# A helical minibinder against a bacterial L,D-transpeptidase domain

The starting design was a 67-residue minibinder that laid its third helix across the strands and loops of a bacterial L,D-TPase catalytic domain-containing protein. All structures here were modeled, and every verdict on binding was predicted from them rather than measured.

Target: MVPRLTRLFAASGVTYPPDKLGLFAIKEDAALELWAKQDGNWAYIKRYPVKKQSGELGPKLREGDKQVPEGVYRVVGLNPNSRFHLSMKLNYPNRFDLQHAQNEKRHKPGSNIFIHGRASSVGCLAMGDVAIEELFIAVESVGIENVDVVISPTDPRKGPLIAASDLPYWTTNLYRNIEEAAEKFGR

Starting design: QERFDIDDGELWGLTEDELRELYQRLEREIERRRRDGDDEEVVQQLILFADWVQFILFQARARRRRR

The two are predicted to dock like this:
């Protein structure tokens, strides 16, 4: 695995392992992009299809709503021994999610959001076994504290993120945060 | 109502016995939902969380045994 990842990163001019990684998921495209930061510069590494994701465009609000969350997240841990091959746990709900849940008296915003292998998922990102192997090893090599995760409804590089009128009023602010976090993923 | 929406901060504060009990509750719930014919994709999120709890439990046990 390491020799393959070294060649993959070198093809983008990046020495493996880099200083930081970016995992940039675009829900509308069913795609996740791997980005690397080295010497203050971000480089595109690879685009992976998301094999399965549930729900519609819009943030996750509640346990059981089957939504993949939208926002800026962190990896809180890696599990090499999953029935879904490999998994990485995200910090959903983050501070932004919790603040709005509390203000709206939503006591169960949900939990337990993973990026994982295989091809079936509800509310998580199923990447297939090959993709999750590459992502997992790369994340492990830089350390989870050096990984940014951004989950966007549509591609902010192709146009502004538009919050549908039936979404919570704060979705406009959420989408601004996503646009800001994704500025480094220009290609 | 079974509570499986434990945040990571709370999860890390659980003892080995509490983690074992949580894992056992999760596996019973997974089995119940499969028996009742619940949507397998919904069951998969419970499986991912059960696997996560088991991993934390094994890490805690491994650290204690290596003294």
């Amino acid at each position: 695995m390491v020799p393959r990842l070294t060649r993959l990163f070198a093809a983008s001019g990046v020495t493996y392992p880099p200083d930081k990684l970016g995992l940039f998921a675009i829900k509308e495209d069913a795609a996740l992009e791997l980005w690397a930061k080295q010497d203050g510069n971000w480089a595109y590494i690879k685009r992976y299809p998301v094999k399965k994701q549930s729900g519609e465009l819009g943030p996750k609000l509640r346990e059981g709503d089957k939504q993949v969350p939208e926002g800026v997240y962190r990896v809180v841990g890696l599990n090499p021994n999953s029935r879904f091959h490999l998994s990485m746990k995200l910090n959903y709900p983050n501070r932004f999610d919790l603040q709005h849940a509390q203000n709206e008296k939503r006591h169960k915003p949900g939990s337990n959001i993973f990026i994982h292998g295989r091809a079936s998922s509800v509310g998580c990102l199923a990447m297939g076994d090959v993709a999750i192997e590459e992502l997992f090893i790369a994340v492990e090599s830089v350390g989870i504290e050096n990984v940014d995760v951004v989950i966007s409804p549509t591609d902010p590089r192709k146009g502004p993120l538009i919050a549908a009128s039936d979404l919570p009023y704060w979705t406009t602010n959420l989408y601004r945060n996503i646009e800001e976090a994704a500025e480094k993923f220009g290609r | 109502q079974e509570r499986f929406d434990i945040d990571d901060g709370e999860l890390w504060g659980l003892t080995e016995d509490e983690l074992r009990e949580l894992y056992q509750r999760l596996e019973r719930e997974i089995e119940r939902r499969r028996r009742d014919g619940d949507d397998e994709e919904v069951v998969q999120q419970l499986i991912l969380f059960a696997d996560w709890v088991q991993f934390i439990l094994f890490q805690a046990r491994a650290r204690r045994r290596r003294r």

Along that helix, the binder's Q44, I47, L48 and W52 covered an aromatic patch formed by the target's F84, F114 and H116. Binder D51 met the target's N79–R83 loop, while binder D8, E27 and E41 formed salt bridges with target K89, R83 and K52, respectively.

## The aromatic patch and its borders

Trial 1 combined Q1G, at a terminus with no steady target contact, and L48A, where the leucine rested against target F84, F114 and H116. The variant was predicted to bind more weakly than the start. Alanine still reached both phenylalanines but lost H116, and hydrogen bonds to target S111 and N112 disappeared elsewhere. A methyl group probably filled the patch too sparsely.

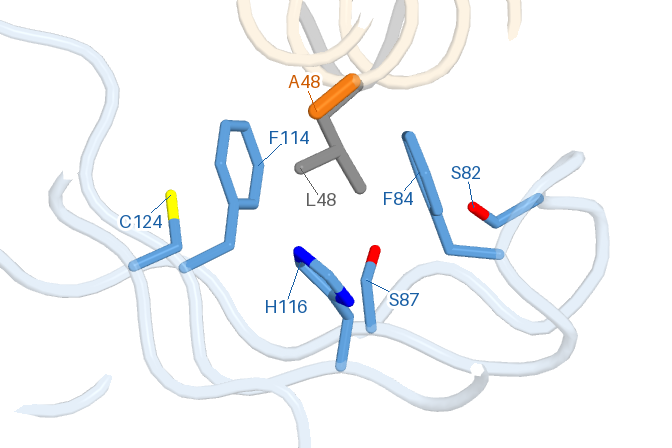
L48A near target F84, F114 and H116, with the old side chain gray, the new one orange and target residues blue. Throughout, dashed lines are the polar contacts of just the one model drawn; the text counts only contacts that most of the models share.

Trial 2 made Q1E, D39R, L48V and D51N. Binder Q1 was free, D39 grazed target K66, L48 occupied the patch, and D51 hydrogen-bonded to the target loop and paired with its R83. Predicted binding was far weaker, with no reliable placement of the binder. A shorter side chain at 48 and a lost charge at 51 were both plausible causes.

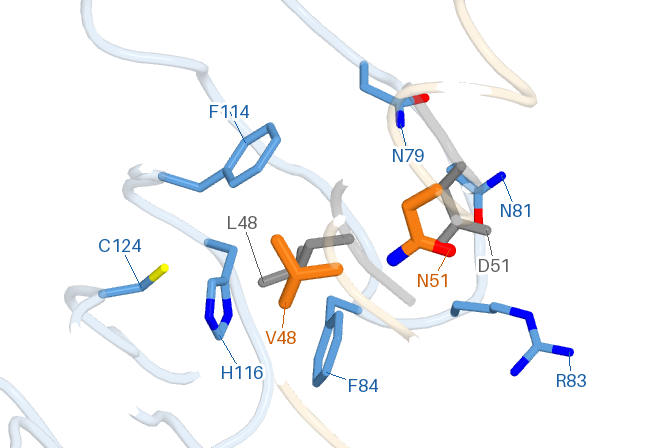
D51N and L48V beside target N79, R83, F84 and F114.

Trial 3 introduced E27K, E41R, I47S and D51Y. Binder E27, I47 and D51 had all touched target R83, and E41 had paired with target K52. This design was also predicted to bind far more weakly, and its position was uncertain. Removing three acids while adding two bases probably suited this positively charged surface poorly.

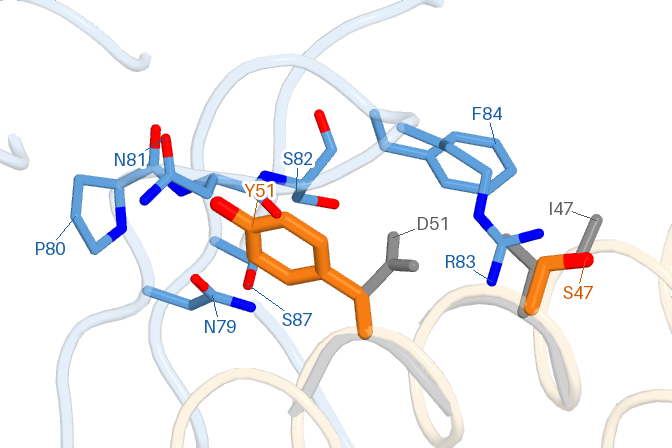
D51Y and I47S, with the variant laid onto the earlier pose, near target S82, R83 and F84.

In trial 4, F4N and I6N accompanied I47Y and W52L. The binder's F4 backbone had bonded to target N112, I6 had no steady partner, I47 lay against target R83 and F84, and W52 spanned target G77, N79, K89 and F114. Far weaker binding was predicted, without a dependable pose. Leucine may have been too small to replace the broad indole, though the effects could not be separated.

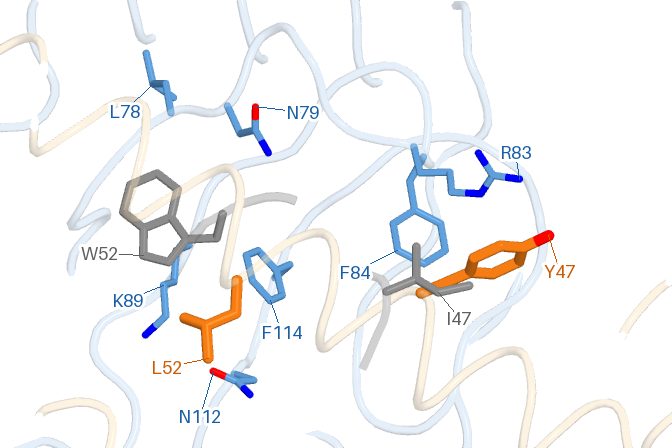
W52L and I47Y beside target R83, F84, K89 and F114.

Trial 5 carried Q1Y, D8L, L48I and F55Y. Besides the free terminus and the leucine on the patch, these altered the acid paired with target K89 and the ring against target N79 and P80. The variant was predicted to bind far more weakly, so the start remained the best design so far. No trustworthy pose emerged; the missing charge and isoleucine's branching near the backbone were possible reasons.

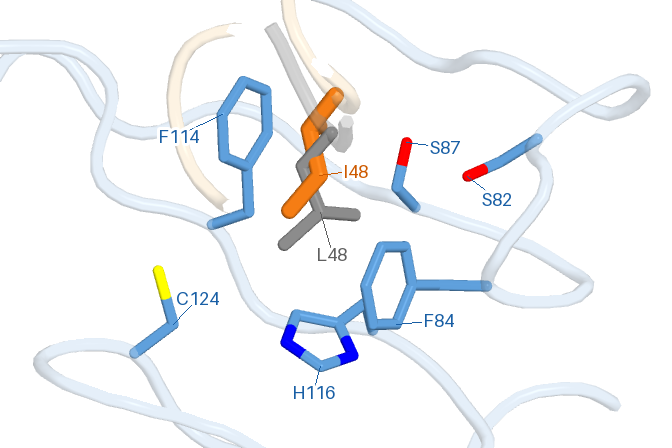
L48I among target F84, F114 and H116.

Trial 6 brought I6L, E41D, Q44L and L48Y. Binder I6 had no steady contact, E41 met target K52 and V122, Q44 touched target F84 and S120 and bonded to the S121 backbone, and L48 sat on the patch. This design was predicted to bind more tightly and became the best design so far, with all four mutations carried forward.

Binder Y48 kept the leucine's contacts, extended to target V122 and C124, and hydrogen-bonded to target H116 and the V122 backbone. Binder L44 lay along target F84 and S120–V122, and D41 paired with target K66. Fuller packing around a satisfied tyrosine hydroxyl probably outweighed the lost hydrogen bonds to target S111 and N112, although no mutation was tested alone.

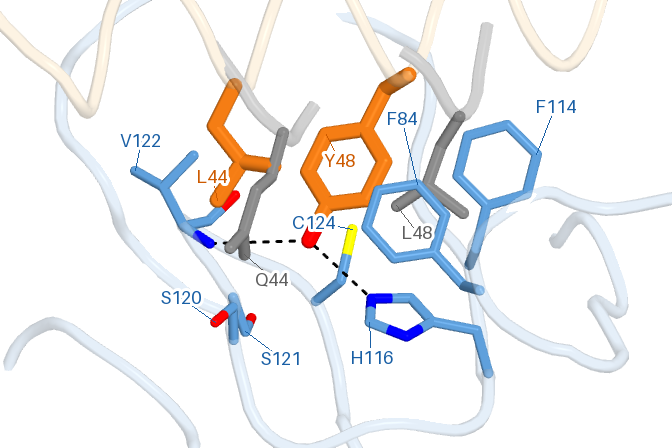
L48Y and Q44L with target F84, H116, S120, V122 and C124.

## The central helix and the target's flanking loops

Trial 7 made Q45E, beside target V122, and I47V, beside target R83 and F84. Predicted binding was about level with the best design so far, and neither mutation was kept. Glutamate still touched V122, while valine retained F84 but lost R83, which gained a salt bridge with binder D51. These small shifts may have offset each other.

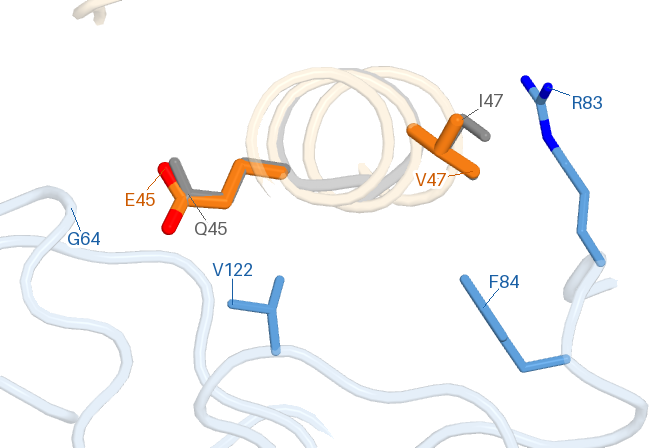
I47V and Q45E near target R83, F84 and V122.

Trial 8 combined Y48F, D51Q, F55S and F58A. Binder Y48 had bonded to target H116 and V122, and D51 to target N79, S82 and R83; F55 touched target L78 and N79, and F58 target N81. The variant was predicted to bind far more weakly and could not be placed reliably. Phenylalanine lacks the bonding hydroxyl, and glutamine is longer than aspartate and neutral, so both polar anchors may have suffered.

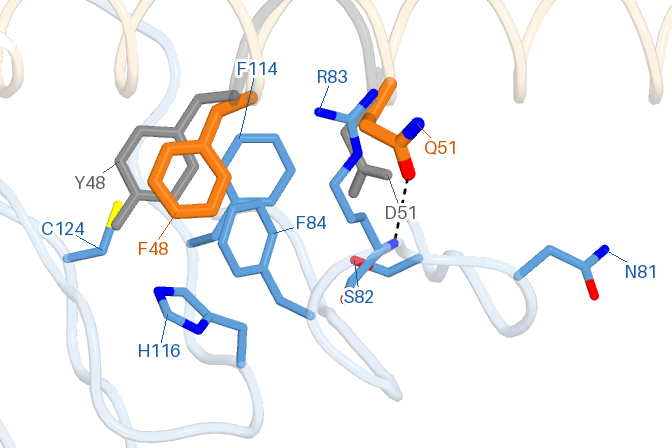
Y48F and D51Q beside target S82, R83, F114 and H116.

In trial 9, Y48F came with E27Q, D41Q and W52E. The two acids had paired with target R83 and K66, and the tryptophan had covered target G77, K89 and F114. Again the prediction was far weaker binding with no dependable pose. Charge, hydroxyl and indole were removed together, leaving the hydroxyl's own worth unresolved.

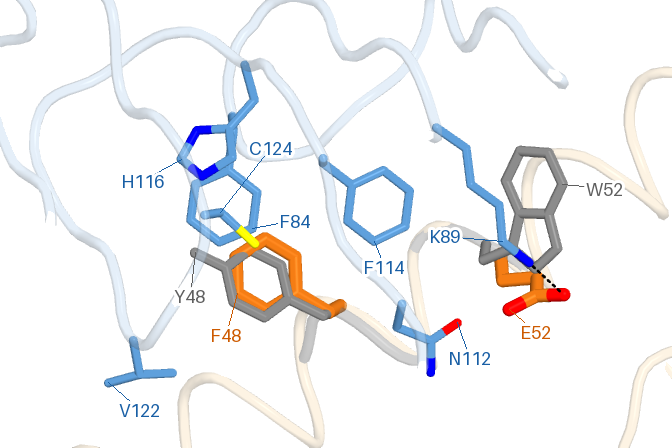
Y48F and W52E near target K89, F114, H116 and V122.

Trial 10 introduced E27T, D41E, Q45N and Y48W, at residues that had engaged the target's R83, K66, V122 and aromatic patch, respectively. It was predicted to bind far more weakly, and its contacts could not be assigned. Tryptophan may have been too bulky for the tyrosine's site, and threonine could not supply the salt bridge to R83.

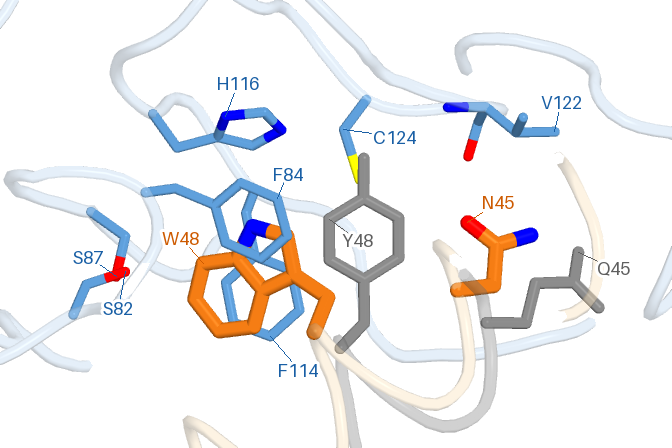
Y48W and Q45N with target F84, H116, V122 and C124.

Trial 11 made L44N, I47Y, F49L and W52D. Binder L44 had lined target F84 and S120–V122, I47 met target R83 and F84, F49 brushed target N112, and W52 covered target G77, K89 and F114. Modeled binding was far weaker. Binder N44 gained a hydrogen bond to target S120 and D52 a salt bridge to target K89, but they gave up S121, V122, G77 and F114; positions 47 and 49 kept their partners. The new polar bonds apparently did not repay the lost nonpolar packing.

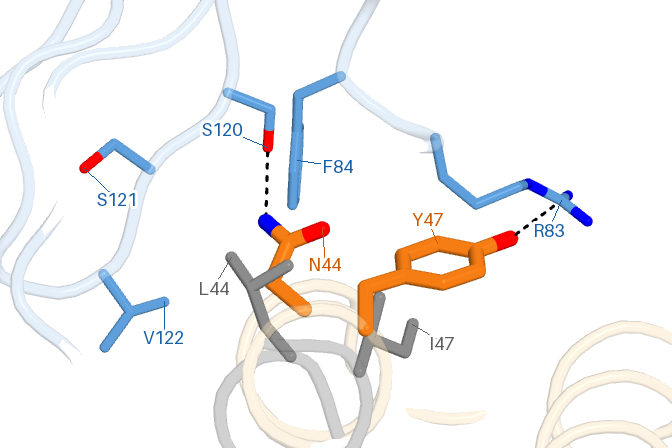
L44N and I47Y beside target R83, F84, S120 and V122.

## The charged rim

Trial 12 paired D8N and D41E, at the acids bridged to target K89 and K66. The pair was predicted to bind far more weakly. Binder E41 preserved the aspartate's contacts, whereas N8 only grazed K89. That pointed toward the lost salt bridge, although a cost from the longer acid at 41 could not be excluded.

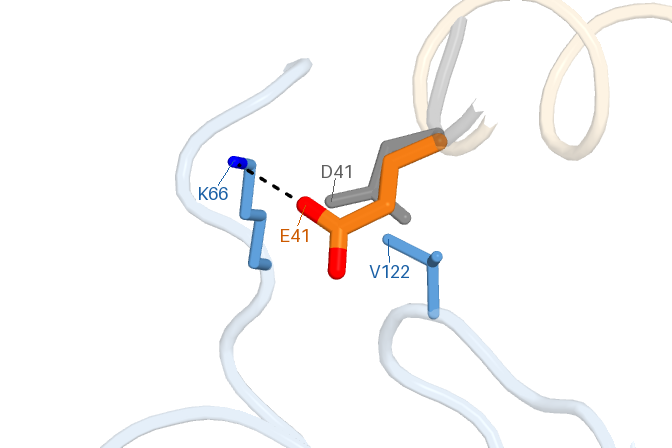
D41E beside target K66 and V122.

Trial 13 brought Q45R, I47K, A50S and A62E. Binder Q45 had touched target V122, I47 met target R83 and F84, A50 skimmed R83, and A62 had no steady partner. Predicted binding was essentially unchanged, and the mutations were set aside. Binder R45 paired with target E63 and reached G64, while K47 lost F84. Both positions seemed tolerant, though a gain might have masked a loss.

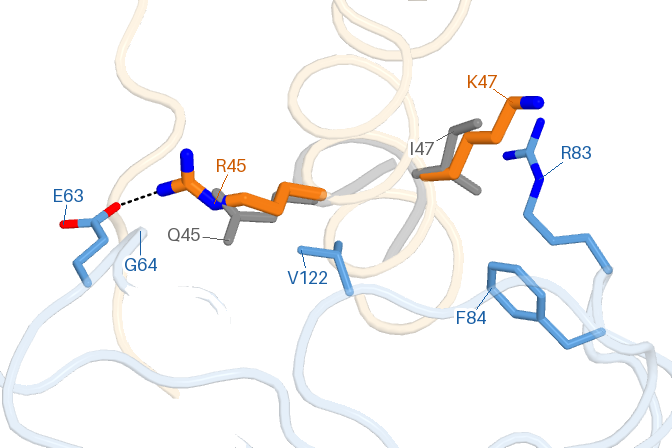
Q45R and I47K near target E63, G64, R83 and F84.

## The target loop from N79 to F84

Trial 14 combined L44V, I47A, D51Y and F55W. Binder L44 and I47 had flanked target F84, D51 had bonded to the loop, and F55 rested on target L78 and N79. Far weaker binding was predicted, with no credible placement. Two trimmed side chains may have uncovered F84 while two larger ones crowded the loop.

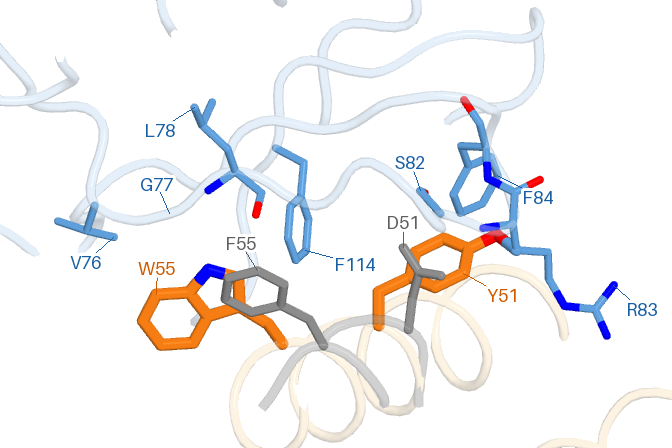
D51Y and F55W beside target G77, L78, S82 and R83.

Trial 15 made L44A, I47V, F49W and D51V, changing the same neighbors of target F84, the ring near target N112 and the loop-bound aspartate. The variant was predicted to bind far more weakly. Its pose shifted: V51 moved onto the aromatic patch, A44 and V47 met target S121, W49 found no steady partner, and the salt bridges to target K89 and K66 vanished. Aspartate's directional hydrogen bonds had probably helped hold the helix in register.

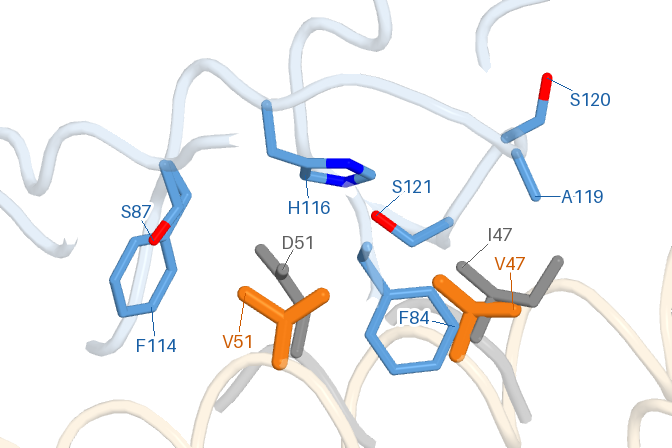
D51V and I47V, with the old binder laid onto the new pose, near target F84, F114, H116 and S121.

## The edges of the interface

Trial 16 introduced D8Y, D41Y, Q45L and Q54E. The aspartates had paired with target K89 and K66, Q45 touched target V122, and Q54 grazed target N81. Binding was computed to be far weaker. Both tyrosines still lay against the lysines, but L45 had no steady contact, E54 remained marginal, and binder W52 lost target G77. Contact with the lysines seemed a poor substitute for matching their charge.

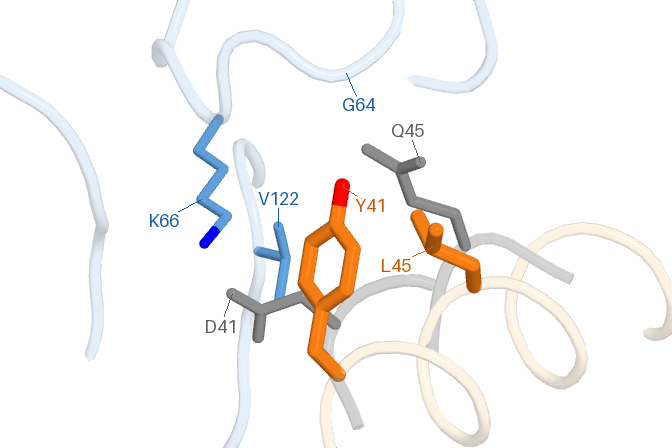
D41Y and Q45L near target G64, K66 and V122.

Trial 17 carried D7T, Y23F, Q45R and I56L. Binder D7 and I56 lacked steady contacts, Y23 hydrogen-bonded to target R83, and Q45 touched target V122. The variant was predicted to bind about as tightly as the best design so far and was not retained. Binder F23 only brushed R83, I47 lost it, and R45 met target G64. The hydrogen bond from position 23 appeared dispensable in this combination.

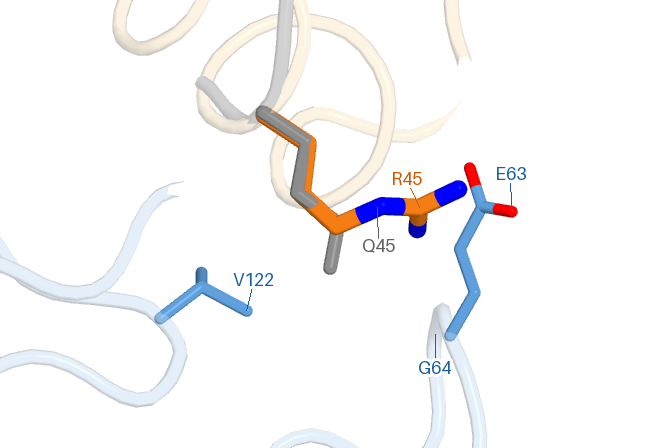
Q45R beside target E63, G64 and V122.

Trial 18 paired F49A and F58R, replacing one ring that skimmed target N112 and another that rested on target N81. The design was predicted to bind more tightly, and both mutations were kept. Each new residue retained the old partner, while binder I47 lost target R83 and binder D5 approached the like-charged target E63. These contacts did not explain the gain, and neither mutation was isolated.

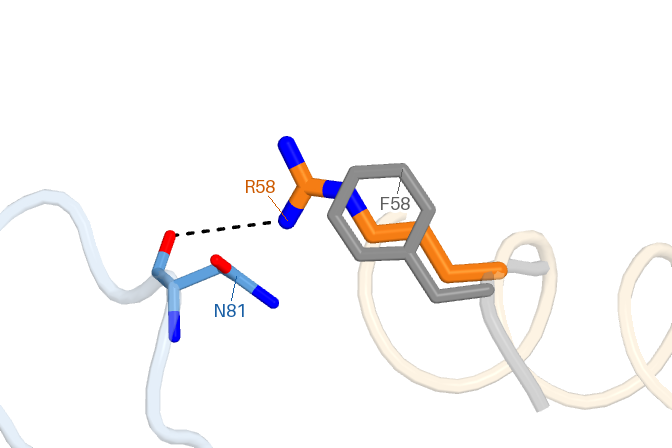
F58R beside target N81.

## The interface as a whole

The best design overall came from trial 18 and carried I6L, E41D, Q44L, L48Y, F49A and F58R. It was predicted to bind far more tightly than the start, through a confidently modeled interface.

Final design: QERFDLDDGELWGLTEDELRELYQRLEREIERRRRDGDDEDVVLQLIYAADWVQFILRQARARRRRR

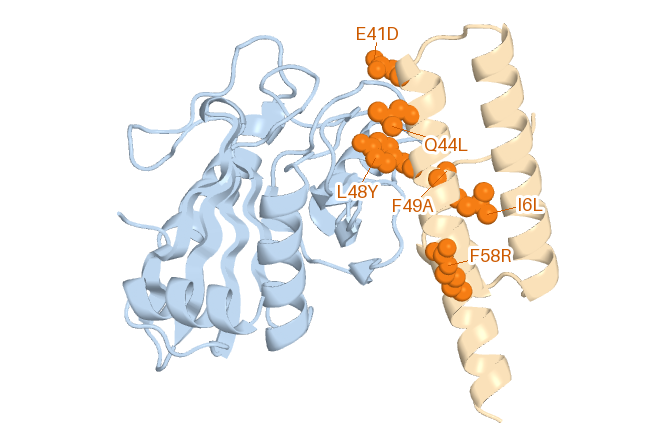
The final complex, with the target pale blue, the binder pale orange and side chains that differ from the start as orange spheres.

Because mutations always came in groups, the preferences of single positions remained inferences. The predictions favored a nonpolar core with well-placed polar groups: tyrosine at binder position 48 to fill the aromatic patch and bond to target H116 and V122, leucine at 44 along target F84 and S120–V122, and tryptophan at 52 over target G77, K89 and F114. Around it they favored aspartate at 51 for the target's S82–R83 turn, phenylalanine at 55 beside target L78 and N79, and acids at 8, 27 and 41 facing target K89, R83 and K66.

Binder positions 23, 45 and 47 tolerated some variation, and 49 and 58 needed no aromatic ring. The combinations to avoid, by these predictions, were those that shrank the core or swapped it for small polar residues, replaced binder Y48 or D51, or removed the acids facing the target's basic rim.